User: The target is a CZB domain-containing protein from Sessilibacter corallicola: MSEEVYWQVINAKKAHRKWIGYAQLLIERGEVDEEMVPTNETECCFGQWYYSEGQQLIDIPVFKEIGLVHEQLHAKYNEIFAILFREEESGLFAKLFGKKTKVSDEDLMKAKSKCHELNTLSHQLTDKINLLIKEMKLKEA
The starting design is a 72-residue minibinder: SPSRRERFIAIVLERARAILKANPGLTWEQVSALVELPGLDALDDPLDGSIQELFAESDARARELYEEAQAQ

Predicted starting complex, target first:
Amino acid sequence: MSEEVYWQVINAKKAHRKWIGYAQLLIERGEVDEEMVPTNETECCFGQWYYSEGQQLIDIPVFKEIGLVHEQLHAKYNEIFAILFREEESGLFAKLFGKKTKVSDEDLMKAKSKCHELNTLSHQLTDKINLLIKEMKLKEA
Amino acid sequence: SPSRRERFIAIVLERARAILKANPGLTWEQVSALVELPGLDALDDPLDGSIQELFAESDARARELYEEAQAQ
Repeated sequence: MSEEVYWQVINAKKAHRKWIGYAQLLIERGEVDEEMVPTNETECCFGQWYYSEGQQLIDIPVFKEIGLVHEQLHAKYNEIFAILFREEESGLFAKLFGKKTKVSDEDLMKAKSKCHELNTLSHQLTDKINLLIKEMKLKEA
Repeated sequence: SPSRRERFIAIVLERARAILKANPGLTWEQVSALVELPGLDALDDPLDGSIQELFAESDARARELYEEAQAQ
């Protein structure tokens, strides 16, 4: 296994950490931003790697587990996105009144509760990525 | 007390120092990739700037440590 592939995994892990950081902050603000936090698992930077160059690692058992957790993570984020997304809030009116008029306190609390579950899945994903790195080194020895 | 931004940056710098000490000879790009960003859920005050600016500042500050380490 080449050193290039090792650094691909390290970079993909970092990309996921950025994705979750953006998501956490946006959720705290009751906001969404599909460019910074893609909802589709194949469009985030981690997912782009996983479903392309990452596939060369398919023979390592934990690799498939990573995909399952990643799908669960995006499914959870889509639940949060559905709570926070407000199409009527994109006009001049929404800009004048800010996010306090966009999302109810009840919905914001629901989104924050689900964010705890999202963070748990992110930790699980990170742990499995670390195991992938360990398994890659074992196959090399 | 330090702001949420200041605490985030302090953690990044602590992690960068540890990486530099344990891994002499890495490129900046490799050091940057290894620095894990802290979670925002442990910080309890509002962030007063954009997340992009926070990531860029933390990265720039960690790069300064890298360059200082290379000069020694």
How does it sit?

Expert: It lies across the target's helices. In binder helix 2, Gln30 and Leu34 rest on target Trp7. The following loop runs past target Lys13 and Lys14 to Arg29, and helix 3 gathers Ile51, Gln52 and Phe55 around target Tyr22. These structures and all the binding effects are computed, not measured.

User: What does changing binder aspartate 41 to glutamate do?

Expert: Predicted affinity rises sharply. In the loop, Asp41 only grazes target Gln24 and Asn119. Glu41 hydrogen-bonds to target Gln24 and His123 and rests against Asn119, probably thanks to its longer reach. Although binder Glu36 loses its salt bridge to target Lys13, this variant becomes the template for further substitutions.

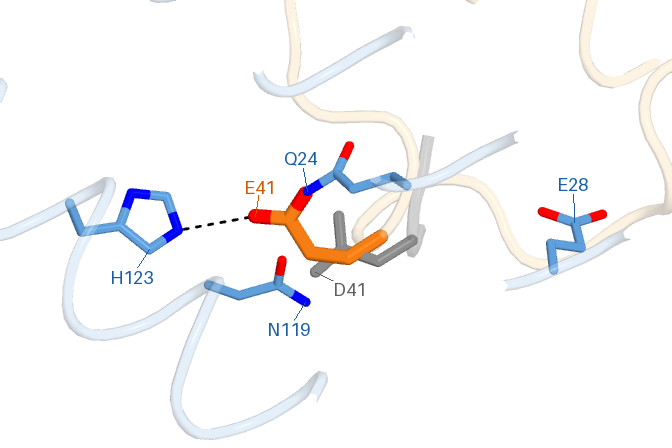
Aspartate 41 to glutamate, old side chain gray and new orange, with target Gln24, Glu28, Asn119 and His123 in blue. In every panel, a dashed line is a polar contact in that particular model; the text follows the consensus of the predictions, so the two can differ.

User: And isoleucine 51 to lysine with glutamine 52 to tyrosine?

Expert: Binding is far less likely, by the model. In the template both residues contact target Tyr22, and Ile51 also meets target Leu25. The variant has no reliable placement. A charge may suit this nonpolar patch poorly, but either substitution could be responsible.

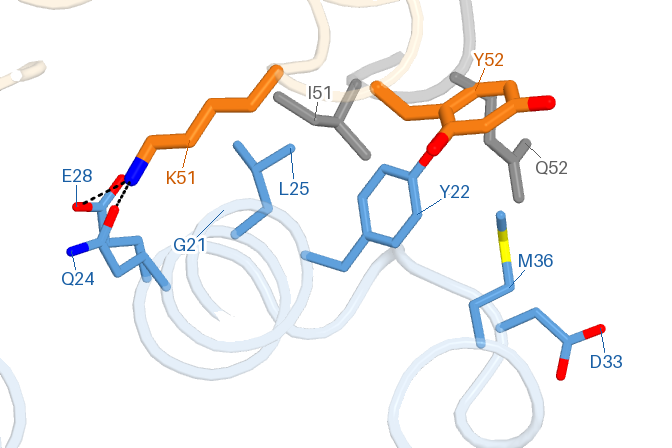
Isoleucine 51 to lysine and glutamine 52 to tyrosine, near target Tyr22, Leu25 and Met36.

User: Alanine 16 to isoleucine with leucine 40 to phenylalanine?

Expert: Predicted affinity falls steeply. Ala16, in helix 1, has no lasting target contact, while the loop's Leu40 fits against target Gly21 and Gln24. Added bulk at either site might explain why the model cannot place this variant confidently.

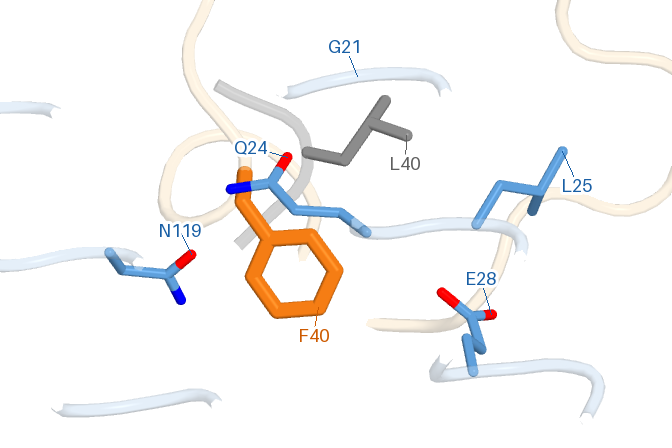
Leucine 40 to phenylalanine, overlaid on the template's pose near target Gly21, Gln24 and Leu25.

User: Glutamate 41 to serine with isoleucine 51 to leucine?

Expert: The model makes binding much less likely, and the pose is uncertain. Serine is probably too short for Glu41's hydrogen bonds, and leucine reshapes the surface facing target Tyr22 and Leu25. Their effects cannot be separated.

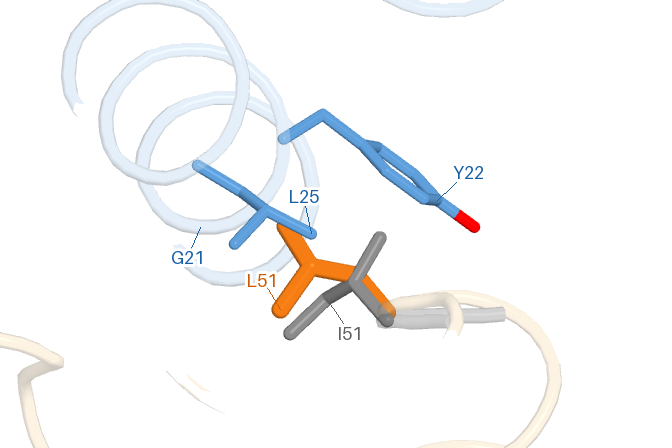
Isoleucine 51 to leucine, overlaid on the template's pose near target Gly21, Tyr22 and Leu25.

User: What about leucine 26 to glutamine with serine 32 to glycine?

Expert: Predicted affinity falls a long way, with no dependable pose. Loop residue Leu26 only brushes target Trp7, while Ser32 makes a backbone hydrogen bond with target Lys14. Glycine could loosen helix 2, or losing leucine could unsettle the fold.

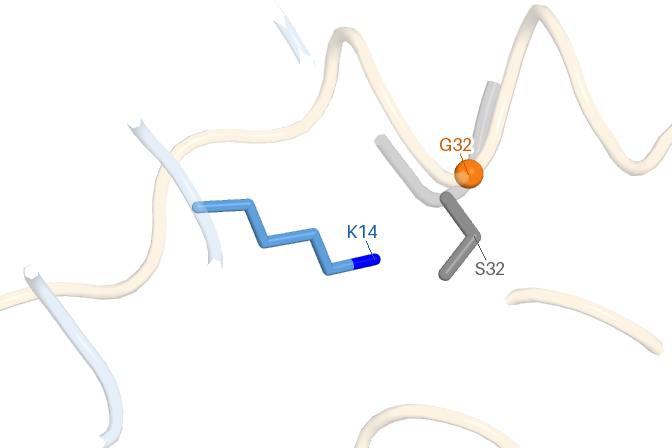
Serine 32 to glycine, beside target Lys14.

User: Glutamine 30 to lysine with phenylalanine 55 to tryptophan?

Expert: Predicted affinity rises greatly. Lys30 keeps glutamine's contact with target Trp7 and adds a salt bridge to target Glu3. Trp55 covers target Lys18 and Tyr22 as phenylalanine does, with a broader ring. Binder Ala33, Glu36 and Leu37 also pick up contacts with target Trp7, Lys13 and Lys18, respectively. Either substitution may drive the gain, and both join the template.

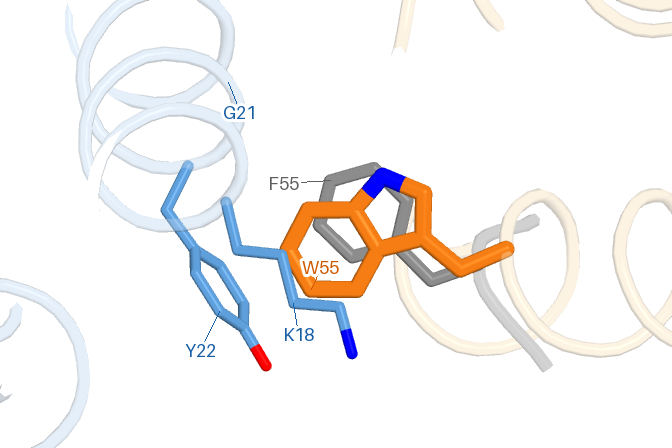
Phenylalanine 55 to tryptophan, with target Lys18, Gly21 and Tyr22.

User: Proline 38 to aspartate?

Expert: This variant is far less likely to bind, by the model. Pro38 only skims target Arg17, yet with Asp38, which finds no steady partner, the binder sits differently. Proline's rigidity may hold the loop in shape.

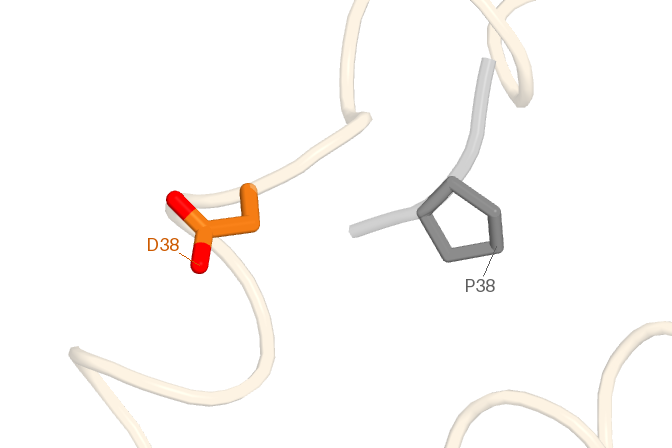
Proline 38 to aspartate, with the template overlaid on the variant's pose.

User: Alanine 33 to phenylalanine with glutamine 52 to methionine?

Expert: Predicted affinity falls sharply, leaving the placement unclear. Ala33 sits against target Trp7, where a ring may not fit, and methionine would give up Gln52's hydrogen bond to target Tyr22. Either could matter.

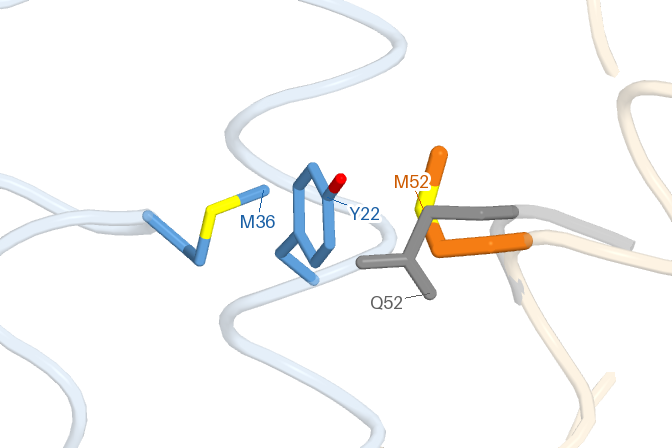
Glutamine 52 to methionine, overlaid on the template's pose near target Tyr22 and Met36.

User: Glutamate 36 to asparagine with glycine 49 to glutamate?

Expert: Binding becomes much less likely in the model, which settles on no clear pose. Neutral asparagine cannot keep Glu36's salt bridge to target Lys13. Gly49, lightly touching target Arg29, may allow a loop turn that glutamate resists.

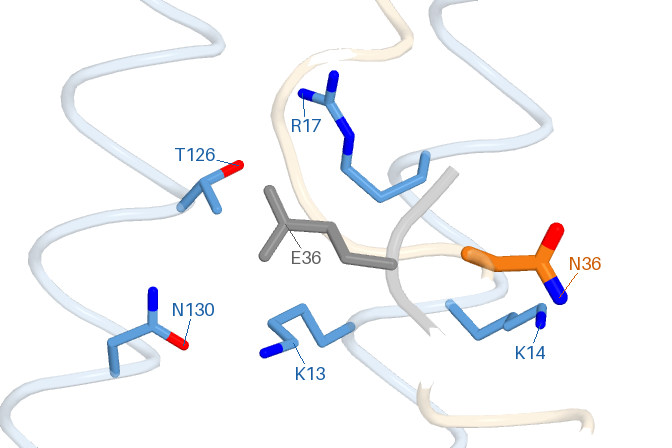
Glutamate 36 to asparagine, overlaid on the template's pose near target Lys13, Arg17 and Asn130.

User: Leucine 40 to threonine?

Expert: There is a large fall in predicted affinity. Thr40 still hydrogen-bonds to target Gln24 but lacks leucine's packing against Gln24 and Leu25, and binder Leu37 loses its backbone hydrogen bond with target Arg17. Leucine's nonpolar bulk appears to seat the loop.

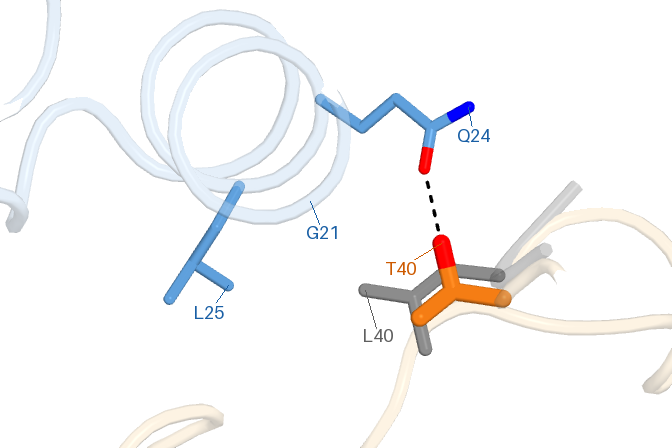
Leucine 40 to threonine, with target Gly21, Gln24 and Leu25.

User: Leucine 40 to serine with glutamate 41 to lysine?

Expert: Predicted affinity falls heavily, and no trustworthy pose emerges. Serine removes most of the side chain that meets target Leu25, while lysine reverses the charge facing target Gln24 and His123. Both plausibly contribute.

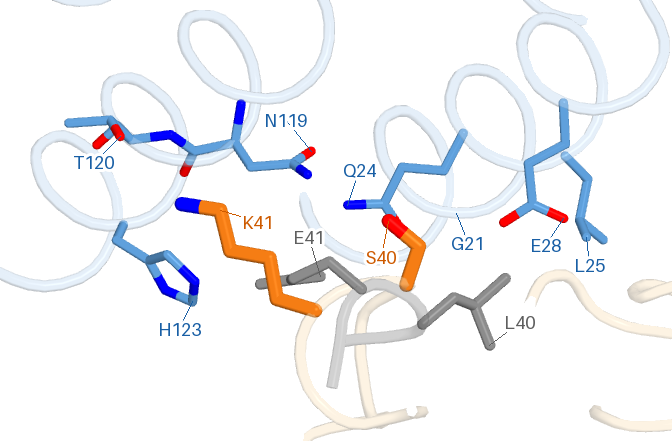
Leucine 40 to serine and glutamate 41 to lysine, overlaid on the template's pose near target Gln24, Leu25 and His123.

User: How about arginine 4 to tyrosine with glycine 39 to glutamate?

Expert: Predicted affinity falls. Where Gly39 hardly meets the target, Glu39 forms a salt bridge with target Arg17 and a hydrogen bond with His123, and binder Leu26 settles onto target Trp7. However, Tyr4 in helix 1 loses arginine's salt bridge to target Glu28. Binder Ala33's packing and the backbone hydrogen bonds of Leu37 and Leu40 also go, apparently outweighing the gains.

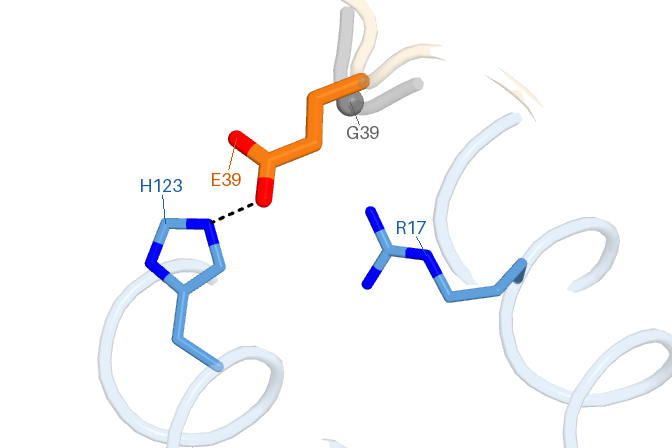
Glycine 39 to glutamate, with target Arg17 and His123.

User: Tryptophan 55 to leucine?

Expert: By the model, binding is much less likely. Leu55 keeps tryptophan's contact with target Tyr22 but not Lys18, and binder Glu36, Leu37 and Ile51 lose contacts too. A broad ring seems necessary to span this site.

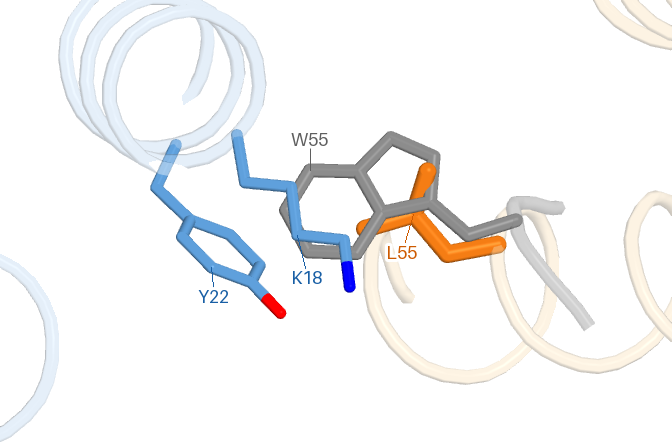
Tryptophan 55 to leucine, with target Lys18 and Tyr22.

User: Leucine 34 to arginine?

Expert: Predicted affinity falls steeply, without a convincing pose. Leu34 nestles against target Trp7 and Ile10, a hydrophobic patch that probably accommodates a long, charged side chain poorly.

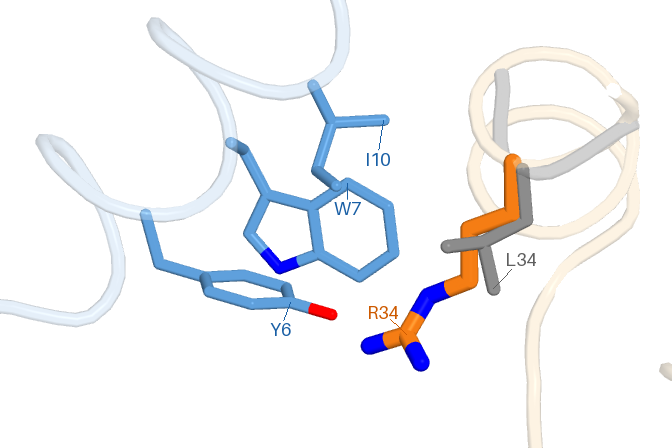
Leucine 34 to arginine, overlaid on the template's pose near target Tyr6, Trp7 and Ile10.

User: Valine 35 to alanine?

Expert: The model finds binding far less likely and the placement doubtful. Val35 bonds to target Lys14 through its backbone, which alanine shares, so the contacts do not explain this. Valine's branching may stiffen the loop.

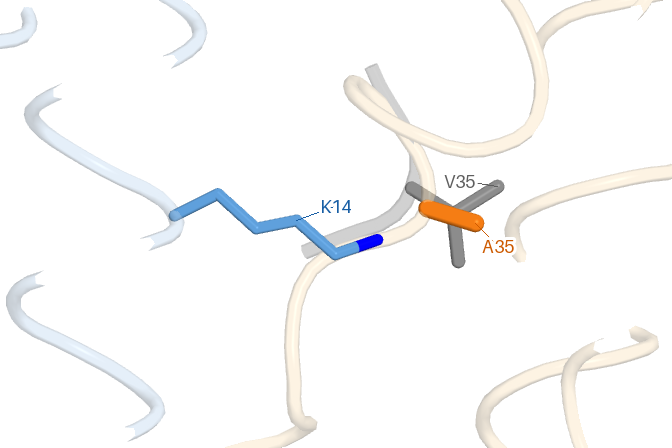
Valine 35 to alanine, overlaid on the template's pose near target Lys14.

User: Arginine 4 to lysine with tryptophan 55 to aspartate?

Expert: Predicted affinity falls greatly. Lys4 loses the salt bridge to target Glu28 despite keeping the charge. Asp55 trades packing on target Lys18 and Tyr22 for a hydrogen bond to Tyr22. Binder Asp45 gains a salt bridge to target Arg29, but binder Leu40 and Glu41 lose contacts.

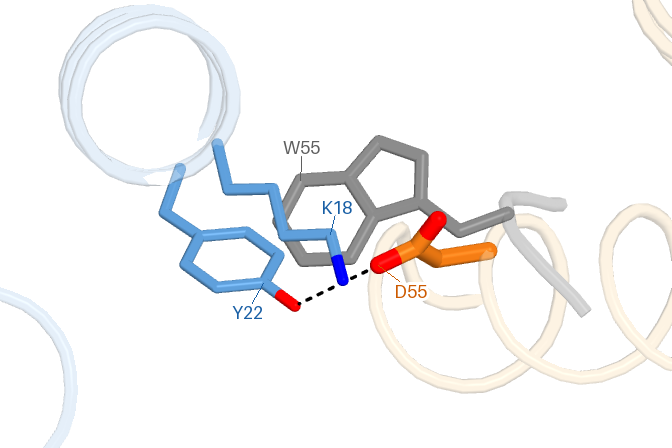
Tryptophan 55 to aspartate, with target Lys18 and Tyr22.

User: Tryptophan 55 to isoleucine?

Expert: It is far less likely to bind, by the model, and has no settled pose. Isoleucine is hydrophobic, but presumably cannot replace tryptophan's flat face against target Lys18 and Tyr22.

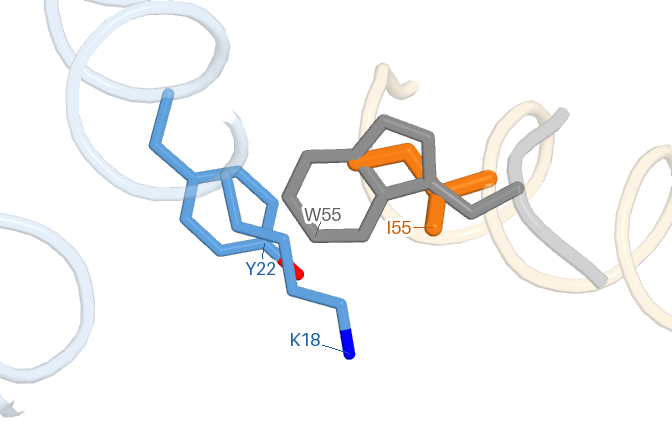
Tryptophan 55 to isoleucine, with target Lys18 and Tyr22.

User: Lysine 30 to tyrosine?

Expert: Predicted affinity falls sharply, and the pose becomes unreliable. Tyrosine cannot form lysine's salt bridge to target Glu3. Since neutral glutamine also fits here, the ring may additionally crowd target Trp7.

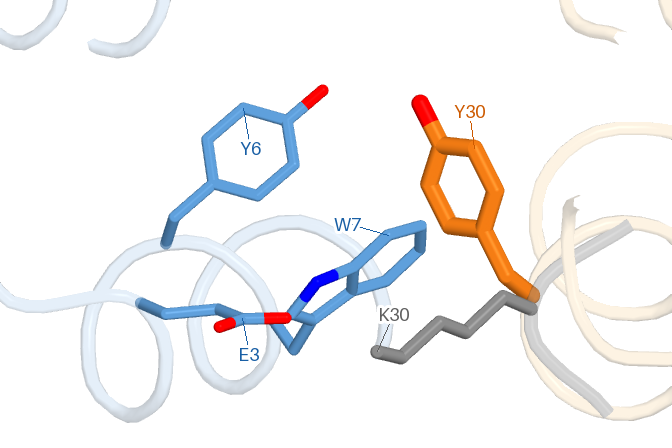
Lysine 30 to tyrosine, overlaid on the template's pose near target Glu3, Tyr6 and Trp7.

User: Glutamine 52 to aspartate?

Expert: Predicted affinity rises, and this variant becomes the template. Like Gln52, Asp52 hydrogen-bonds to target Tyr22 and lies against it, so its contacts leave the gain unexplained.

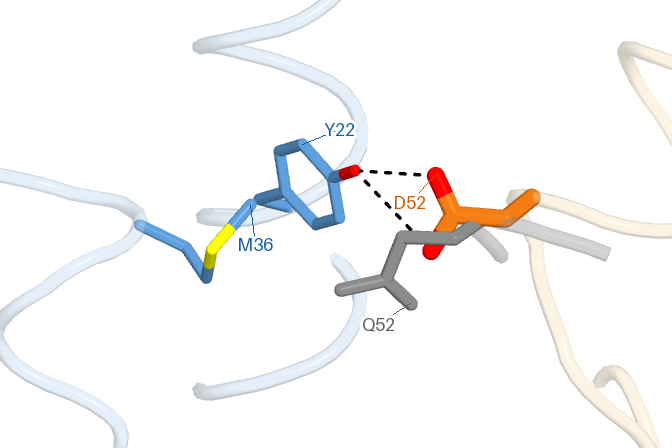
Glutamine 52 to aspartate, with target Tyr22 and Met36.

User: Which design is best overall?

Expert: The one carrying Lys30, Glu41, Asp52 and Trp55, with a confidently modelled interface and predicted affinity far above the starting design's: SPSRRERFIAIVLERARAILKANPGLTWEKVSALVELPGLEALDDPLDGSIDELWAESDARARELYEEAQAQ

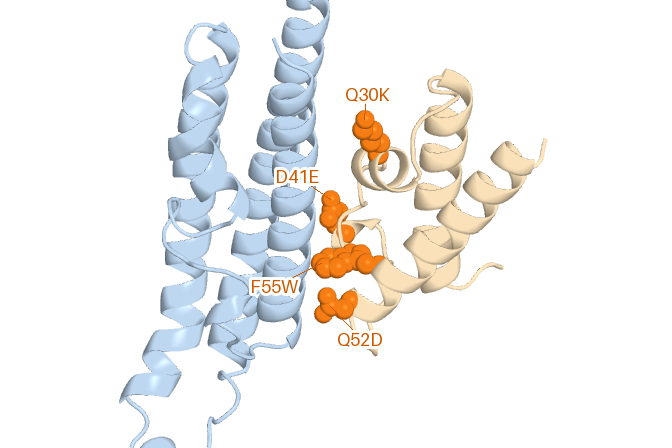
The final complex, target pale blue and binder pale orange, with side chains that differ from the start as orange spheres.

User: What does this target want from a binder?

Expert: In helix 2, the predictions favor nonpolar Leu34 against target Trp7 and Ile10, with positive Lys30 reaching target Glu3. In the loop, they favor Leu40 packed against target Gln24 and Leu25, and an acid as long as Glu41 for target Gln24 and His123. Binder Val35 and Pro38 may shape a backbone that bonds to target Lys14 and Arg17. In helix 3, they favor a broad aromatic at 55 across target Lys18 and Tyr22, with a short hydrogen-bond acceptor, Asp52, alongside. Binder Glu36 and Ile51 look worth keeping, though they change only in paired variants.

The predictions argue against arginine at 34, tyrosine at 30, small polar residues at 40, nonaromatic residues at 55, and replacing loop residues merely because their side chains make little contact.